An arginine on one helix of the target, a DUF4325 domain-containing protein from Bacteroidota, is the most distinctive residue of the binding site: four CDR3 residues of the starting nanobody converge on it. Nearby lies a hydrophobic surface bordered by charged and polar side chains. All structures and binding effects described here are computed rather than measured, and may be mistaken.

Target sequence: MTKLDNAVVEAKIIKAVDEIKNKLKIDAVVVNIEFCPGKFISSQILVTLMGRIADSLEVNIPENCYIFHDKKTLKQLTIKEAAQKLIKEAQNEK

Starting nanobody sequence: QVQLVESGGGLAQAGGSLRLSCAASGRGENILILAWFRQPPGKEREFVAAGDTSMTFTYYADSVKGRFTISRDNAKNTVYLQMNSLKPEDTAVYYCAALTIDESDRSSLDLYWGQGTQVTVSS

Folding the sequences together gives this model.
Amino acid sequence: MTKLDNAVVEAKIIKAVDEIKNKLKIDAVVVNIEFCPGKFISSQILVTLMGRIADSLEVNIPENCYIFHDKKTLKQLTIKEAAQKLIKEAQNEK
Amino acid sequence: QVQLVESGGGLAQAGGSLRLSCAASGRGENILILAWFRQPPGKEREFVAAGDTSMTFTYYADSVKGRFTISRDNAKNTVYLQMNSLKPEDTAVYYCAALTIDESDRSSLDLYWGQGTQVTVSS
């Protein structure tokens, strides 16, 4: 059983976003828990990354859930906030 | 299995312009990011510009910001690099690149490269 700790989920999100940055050698971008992926990466790419993150955590995220955006406020979420949302949504499937 | 072919390189004078093209073929639906890199003489390959497939979000190296523009024509499946205000230090072999994800194993990100096109900027 995978335990969904904030720090573990944050690290997985950072790793997934950072992999793109590192493969493209984009040094000007700092990916930390304050970073808002939705301000720099399209939702098409982020949905793909969300699937990879869920797989690595061995959890399932509902198809209508997008962790990088707050539907009510229309705010692009920080990695910290996206991790909190993932933990909330994913626990319903495991 | 993405194939990339660059064109549009050549000789330009400082202050001039060139437009590079990159024709993409194969499994374009797996592409996440399209990018341009360059390799100046005697130096390692370095990042120039990148964008997602819609070009809604674009990124540029500091050395080319304001001078170069990445764009895409979906109808022709072609990526462009518009290079303005060229400088001799822009002389390099320019490479098109595509970052893709493997459909069968979403844990793999693969970077595909074109053959490169030479850009030479004389003073």

Numbering is sequential along each chain and follows no antibody scheme. At the start, binder Ile101, Arg106, Ser107 and Leu109 surround that arginine, target Arg52. CDR1 rests on target Leu24, Ile45 and Thr48, CDR2 covers the target stretch from Lys39 to Ser42, and two framework phenylalanines meet target Leu24 and Ile26. Each trial makes one or two substitutions in the incumbent, the best design so far, and is compared with it.

## Trial 1: S107N

With S107N in CDR3, the design is expected to bind about as well as the incumbent, which stays. Serine and asparagine both form a backbone hydrogen bond with target Arg52, so this contact appears to depend little on the side chain.

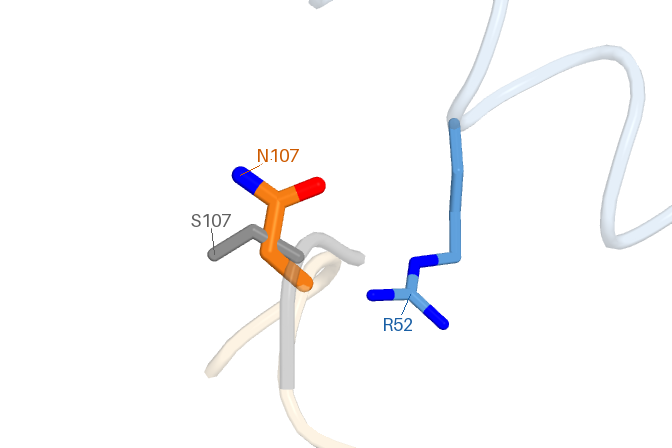
S107N beside target Arg52, with the old side chain in gray, the new one in orange and the target in blue. Throughout, dashed lines are the polar contacts of just the one model drawn; the text follows the consensus of the predictions, so the two can differ.

## Trial 2: L111M

The CDR3 substitution L111M is expected to give a stronger binder and is carried forward. Leucine only grazes target Lys23 and Leu24, whereas methionine packs against both, and binder Phe37 gains contact with target Lys25. The longer, unbranched side chain probably reaches nonpolar surface that leucine cannot easily cover.

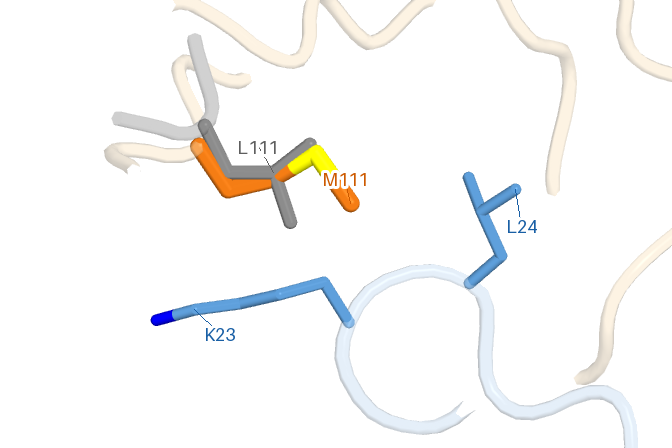
L111M with target Lys23 and Leu24.

## Trial 3: A35Q and L109W

Combining A35Q in CDR1 with L109W in CDR3 is expected to make a far weaker binder, and neither is kept. In the incumbent, binder Ala35 lies at the edge of contact with target Leu24, and binder Leu109 rests on target Glu19 and Ile20. The variant cannot be placed reliably on the target, so its contacts are unknown. Both substitutions add bulk, making crowding plausible, but this trial cannot separate their effects.

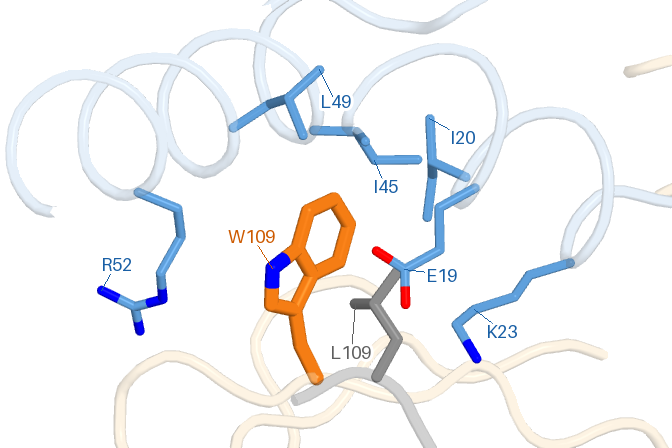
L109W among target Glu19, Ile20, Lys23, Ile45, Leu49 and Arg52.

## Trial 4: F57W

F57W, in CDR2, yields what is expected to be a far stronger binder, and it becomes the incumbent. Phenylalanine lies against target Ile41 and Ser42. Tryptophan keeps both contacts, extends to target Ile45 and hydrogen-bonds to the backbone of target Phe40. Its indole offers a broader face and an NH donor, which likely explain the gain. Binder Tyr59 gives up its own bond to that backbone while gaining contact with target Ile26, and binder Leu99 loses target Ile20.

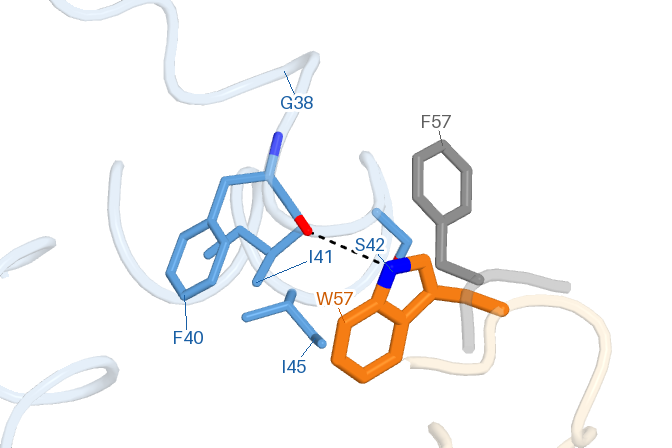
F57W with target Gly38, Phe40, Ile41, Ser42 and Ile45.

## Trial 5: T53Y and L99I

The variant carrying T53Y in CDR2 and L99I in CDR3 is expected to be a stronger binder, so both are retained. Binder position 53 has no consistent target contact before or after. At position 99, leucine meets target Lys23, while isoleucine also reaches Leu24. New contacts join binder Ile33 to target Ile20 and binder Ala50 to target Leu24, and binder Ser54 hydrogen-bonds to target Gln44. Closer packing around Leu24 is a plausible cause, although neither substitution can be credited alone.

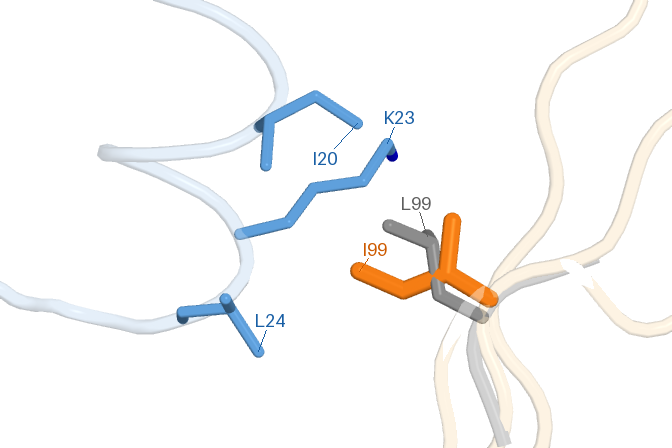
L99I with target Ile20, Lys23 and Leu24.

## Trial 6: I33V

I33V in CDR1 leaves expected binding essentially unchanged and is not adopted. Isoleucine touches target Ile20, Leu24 and Ile45, and valine, one carbon smaller, keeps the last two. The contact with Ile20 therefore seems dispensable while a branched aliphatic side chain still covers the rest.

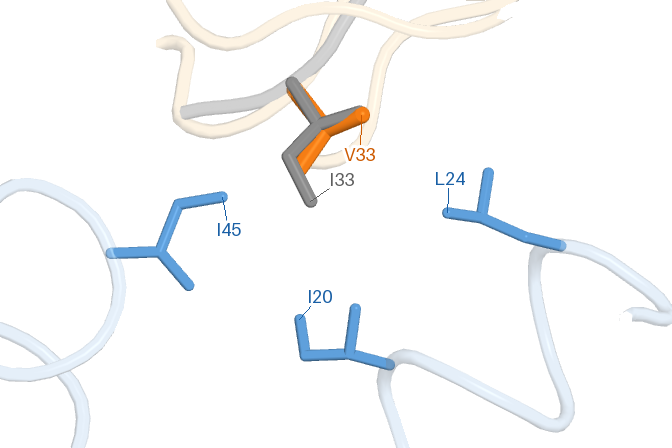
I33V with target Ile20, Leu24 and Ile45.

## Trial 7: I33F and R106Q

When I33F in CDR1 is paired with R106Q in CDR3, a far weaker binder is expected, and the incumbent stands. Phenylalanine keeps target Ile20 and Ile45 but loses Leu24. Binder Arg106 packs against target Gly51, makes a backbone hydrogen bond with Arg52 and forms a salt bridge with Asp55; glutamine sustains none of these.

Binder Leu32, Arg45 and Trp57 also lose contacts with target Thr48, Lys25 and Ile45, respectively, although binder Leu109 gains a backbone hydrogen bond with target Glu19. The bulky ring, the lost charge or both may unsettle the interface.

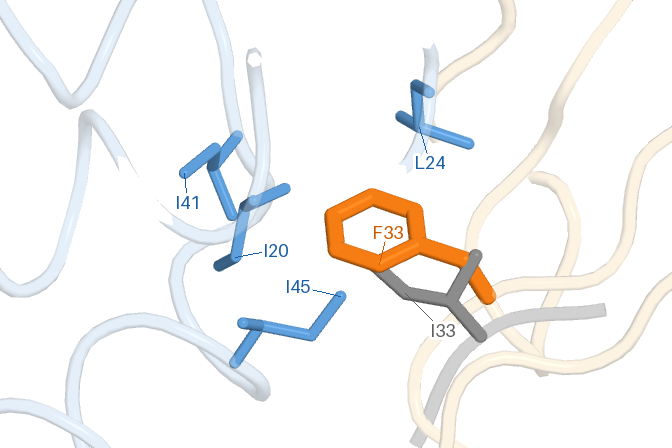
I33F with target Ile20, Leu24, Ile41 and Ile45.

## Trial 8: D52E

The CDR2 variant D52E is expected to be neither a stronger nor a weaker binder, so aspartate remains. Both acids hydrogen-bond to target Ser42 and lie against Ile45. The longer glutamate also touches target Gln44, but this apparently adds little.

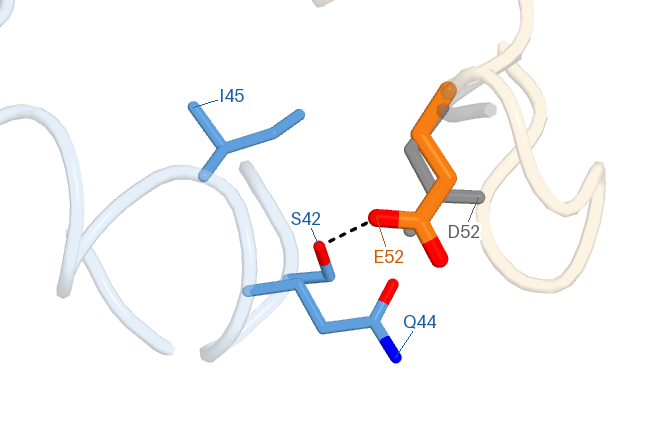
D52E with target Ser42, Gln44 and Ile45.

## Trial 9: A50V

A50V in CDR2 is expected to produce a weaker binder and is set aside. Valine contacts target Leu24 as alanine does, but binder Ile33 and Phe47 both lose that leucine, and binder Leu109 loses target Lys23. The two added methyl groups probably crowd a region that several binder side chains already share.

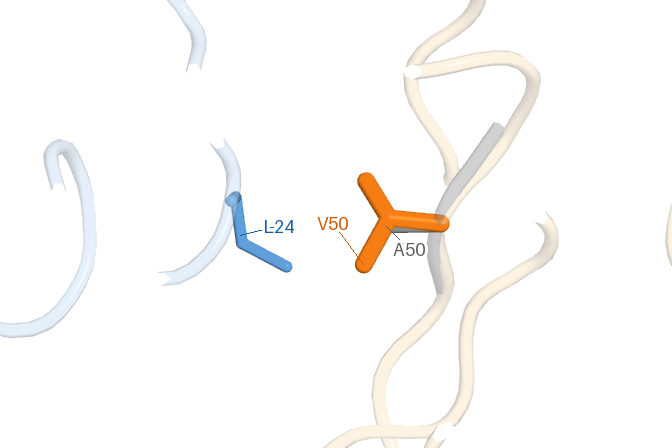
A50V beside target Leu24.

## Trial 10: R106P and L109N

Together, the CDR3 substitutions R106P and L109N are expected to give a much weaker binder, and both are discarded. Proline preserves the backbone hydrogen bond with target Arg52 but loses the Gly51 packing and the Asp55 salt bridge. Binder Leu109 lies against target Glu19, Lys23 and Arg52; asparagine packs against only the first two, while forming backbone or side-chain hydrogen bonds with all three. Binder Ser108 adds a backbone bond with target Arg52.

The new polar bonds, which must compete with water, apparently fail to repay the lost charge and nonpolar surface. Each substitution's share is unresolved.

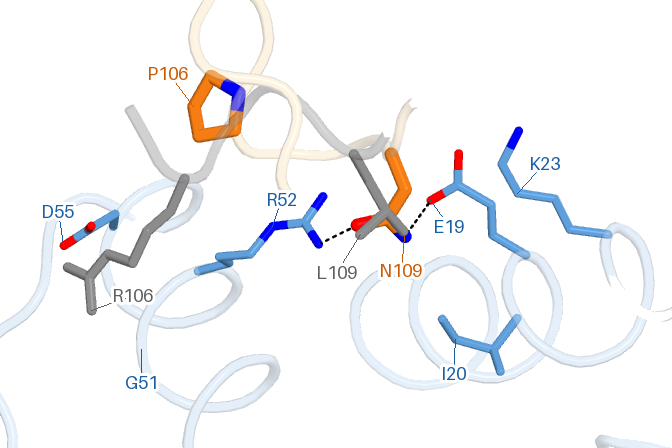
L109N and R106P with target Glu19, Ile20, Lys23, Gly51, Arg52 and Asp55.

## Trial 11: W57F

W57F restores the original CDR2 residue, and the result is expected to be a far weaker binder. Tryptophan stays. Phenylalanine still touches target Phe40 and Ile41, but lacks the hydrogen bond to the Phe40 backbone and the packing against Ser42 and Ile45. Binder Asp52 gains packing against target Ser42, while binder Leu32 loses target Ile45 and binder Ser54 loses its bond to target Gln44. An aromatic ring alone seems unable to replace the indole.

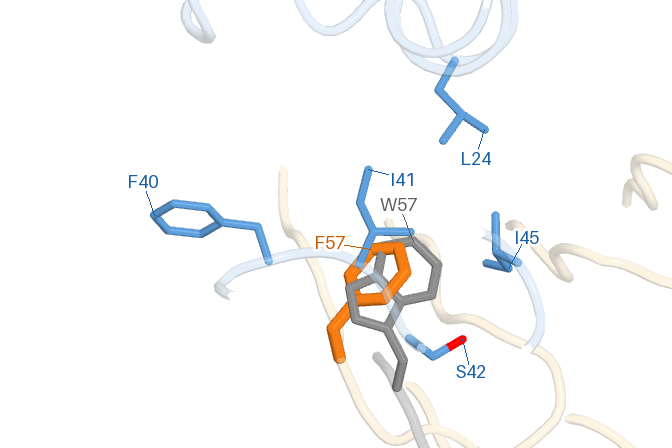
W57F with target Leu24, Phe40, Ile41, Ser42 and Ile45.

## Trial 12: L109D

With L109D in CDR3, the design is expected to be a weaker binder and is not retained. Of leucine's packing against target Glu19, Lys23 and Arg52, aspartate keeps only Lys23. It forms a salt bridge with target Arg52, but also sits near the negatively charged Glu19. Binder Ile101 and Arg106 lose packing against target Arg52 and Gly51, respectively. Repulsion and reduced packing likely outweigh the new ion pair.

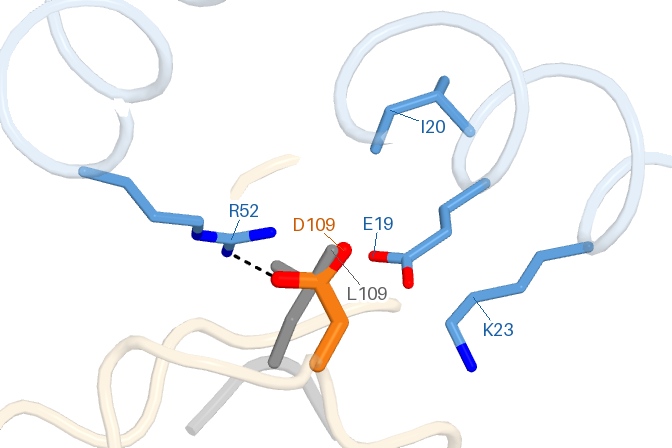
L109D with target Glu19, Ile20, Lys23 and Arg52.

## Trial 13: S54A

S54A in CDR2 is expected to give a comparable binder, leaving the incumbent in place. Removing the hydroxyl removes the hydrogen bond to target Gln44, which alanine only brushes. That bond probably contributes little, as is common when water can satisfy both partners.

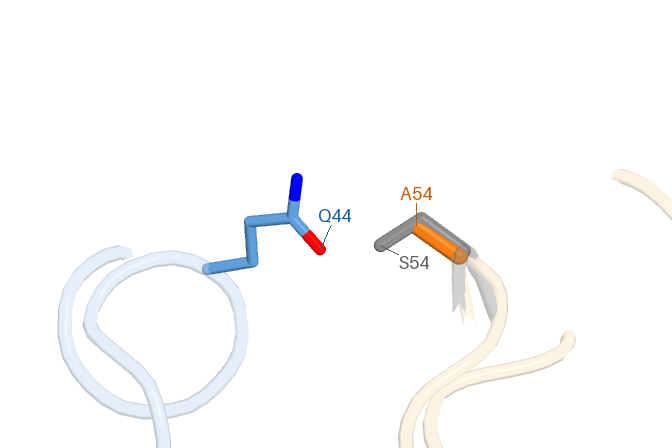
S54A beside target Gln44.

## Trial 14: W57V

The CDR2 variant W57V is expected to be a much weaker binder and is dropped. Tryptophan spans target Phe40, Ile41, Ser42 and Ile45, whereas valine reaches only Ser42 and has no side-chain donor for the Phe40 backbone. Binder Asp52 picks up packing against target Ser42, but binder Leu32 and Arg45 lose target Ile45 and Lys25, respectively. Both the size and the NH of the indole plausibly matter.

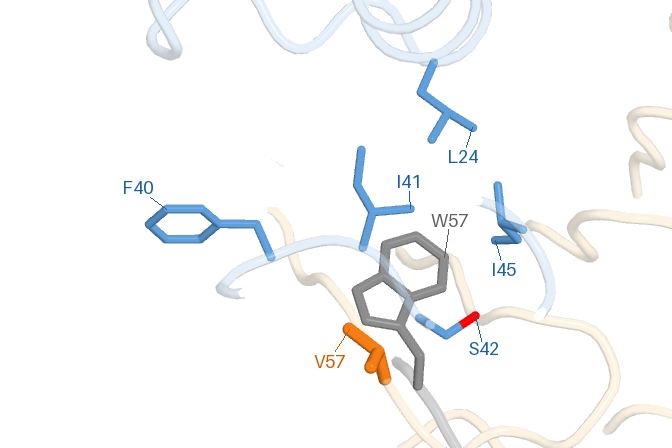
W57V with target Leu24, Phe40, Ile41, Ser42 and Ile45.

## Trial 15: S54Q and R106T

For S54Q in CDR2 with R106T in CDR3, expected binding is about the same, and neither is carried forward. Glutamine trades serine's hydrogen bond to target Gln44 for a glancing contact. Threonine loses arginine's packing against target Gly51, but keeps the backbone bond with Arg52 and replaces the Asp55 salt bridge with a hydrogen bond. Binder Leu109 loses target Lys23. A neutral partner for target Asp55 may thus suffice, at least in this pairing.

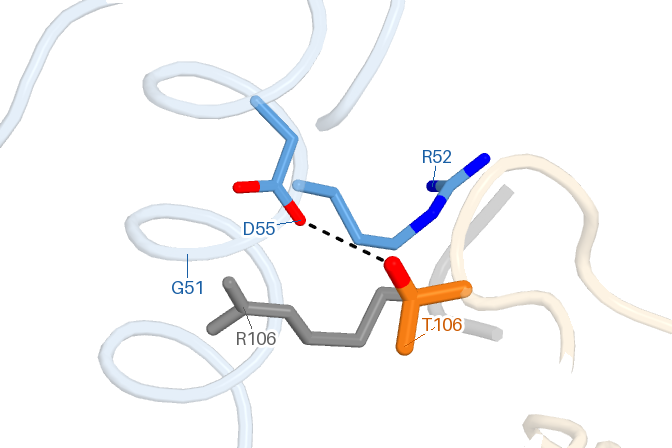
R106T with target Gly51, Arg52 and Asp55.

## Trial 16: L109W

On its own, L109W in CDR3 is expected to make a weaker binder, so leucine is kept. Tryptophan retains target Lys23 and Arg52, loses Glu19, and reaches Ile20 and Leu49. These contacts do not clearly explain the decline. It is smaller than in trial 3, suggesting that A35Q contributed there, although the incumbent has since changed.

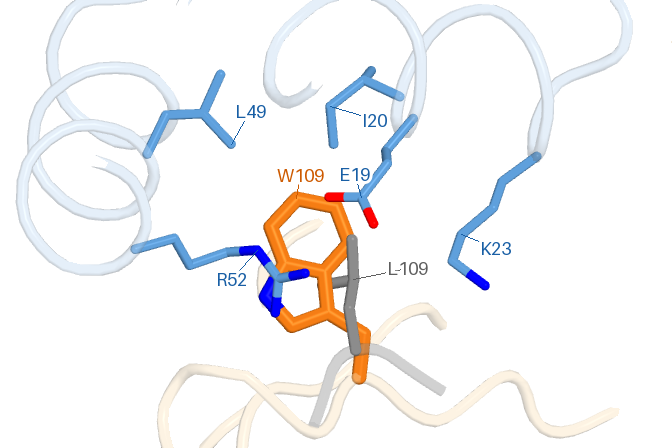
L109W with target Glu19, Ile20, Lys23, Leu49 and Arg52.

## Trial 17: S54Y

S54Y in CDR2 makes no appreciable difference to expected binding, and serine remains. Tyrosine loses the hydrogen bond to target Gln44 and scarcely meets that residue. Tolerance of both small and large side chains suggests that this position lies at the open rim of the interface.

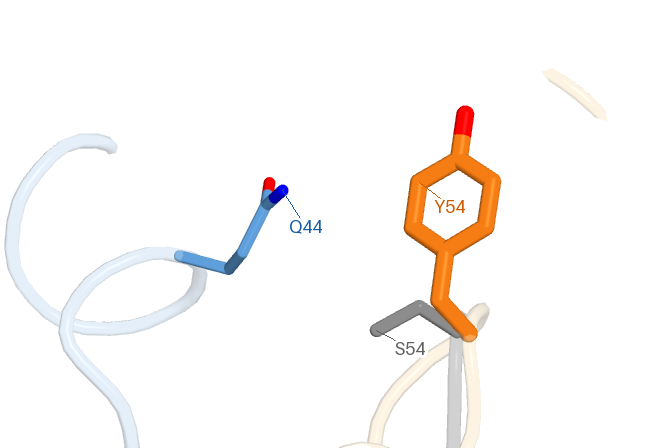
S54Y beside target Gln44.

## Trial 18: S107A

The CDR3 variant S107A is expected to bind on a par with the incumbent and does not replace it. Serine makes only marginal contact with target Arg52 in the incumbent, while alanine forms a backbone hydrogen bond with it. As with asparagine, the identity of the side chain seems to matter little.

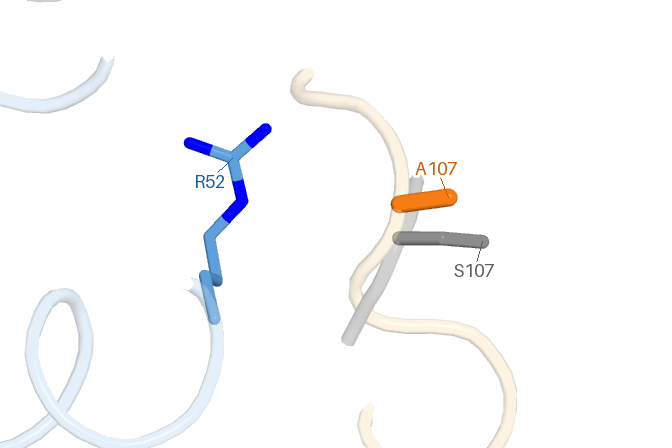
S107A beside target Arg52.

## The resulting design

The best design overall is the incumbent established in trial 5, which carries T53Y, F57W, L99I and L111M. It is expected to be a far stronger binder than the starting nanobody, and its interface is predicted with confidence.

Final nanobody sequence: QVQLVESGGGLAQAGGSLRLSCAASGRGENILILAWFRQPPGKEREFVAAGDYSMTWTYYADSVKGRFTISRDNAKNTVYLQMNSLKPEDTAVYYCAAITIDESDRSSLDMYWGQGTQVTVSS

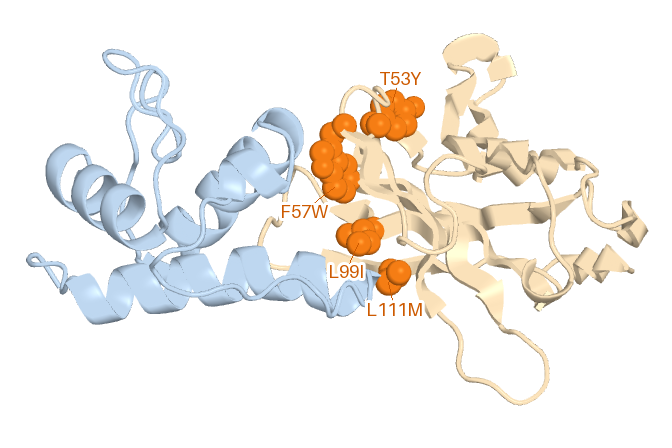
The whole final complex, with the target in pale blue, the binder in pale orange and the side chains that differ from the start as orange spheres.

## What the target wants

The predictions most clearly favor tryptophan at binder position 57, where it covers target Phe40, Ile41, Ser42 and Ile45 and bonds to the Phe40 backbone. Around target Lys23 and Leu24, they favor closely fitted nonpolar binder residues: isoleucine or valine at 33, alanine at 50 and methionine at 111, alongside framework Phe37 and Phe47. Binder Ile99 joins this cluster, though its benefit is seen only together with Tyr53.

Near target Arg52, the predictions favor leucine at binder position 109, a medium-sized hydrophobic residue that can lie along the carbon chains of oppositely charged target residues. Binder position 106 appears to need a polar partner for target Asp55, such as arginine or threonine, although that evidence comes entirely from paired substitutions. Binder positions 54 and 107 tolerate every replacement tried, and 52 accepts either acid.

The predictions disfavor phenylalanine or valine at binder position 57, valine at 50, and aspartate or tryptophan at 109, as well as the pairs A35Q with L109W, I33F with R106Q, and R106P with L109N. Across this site, they favor preserving fitted hydrophobic packing over adding a hydrogen bond or salt bridge at its expense.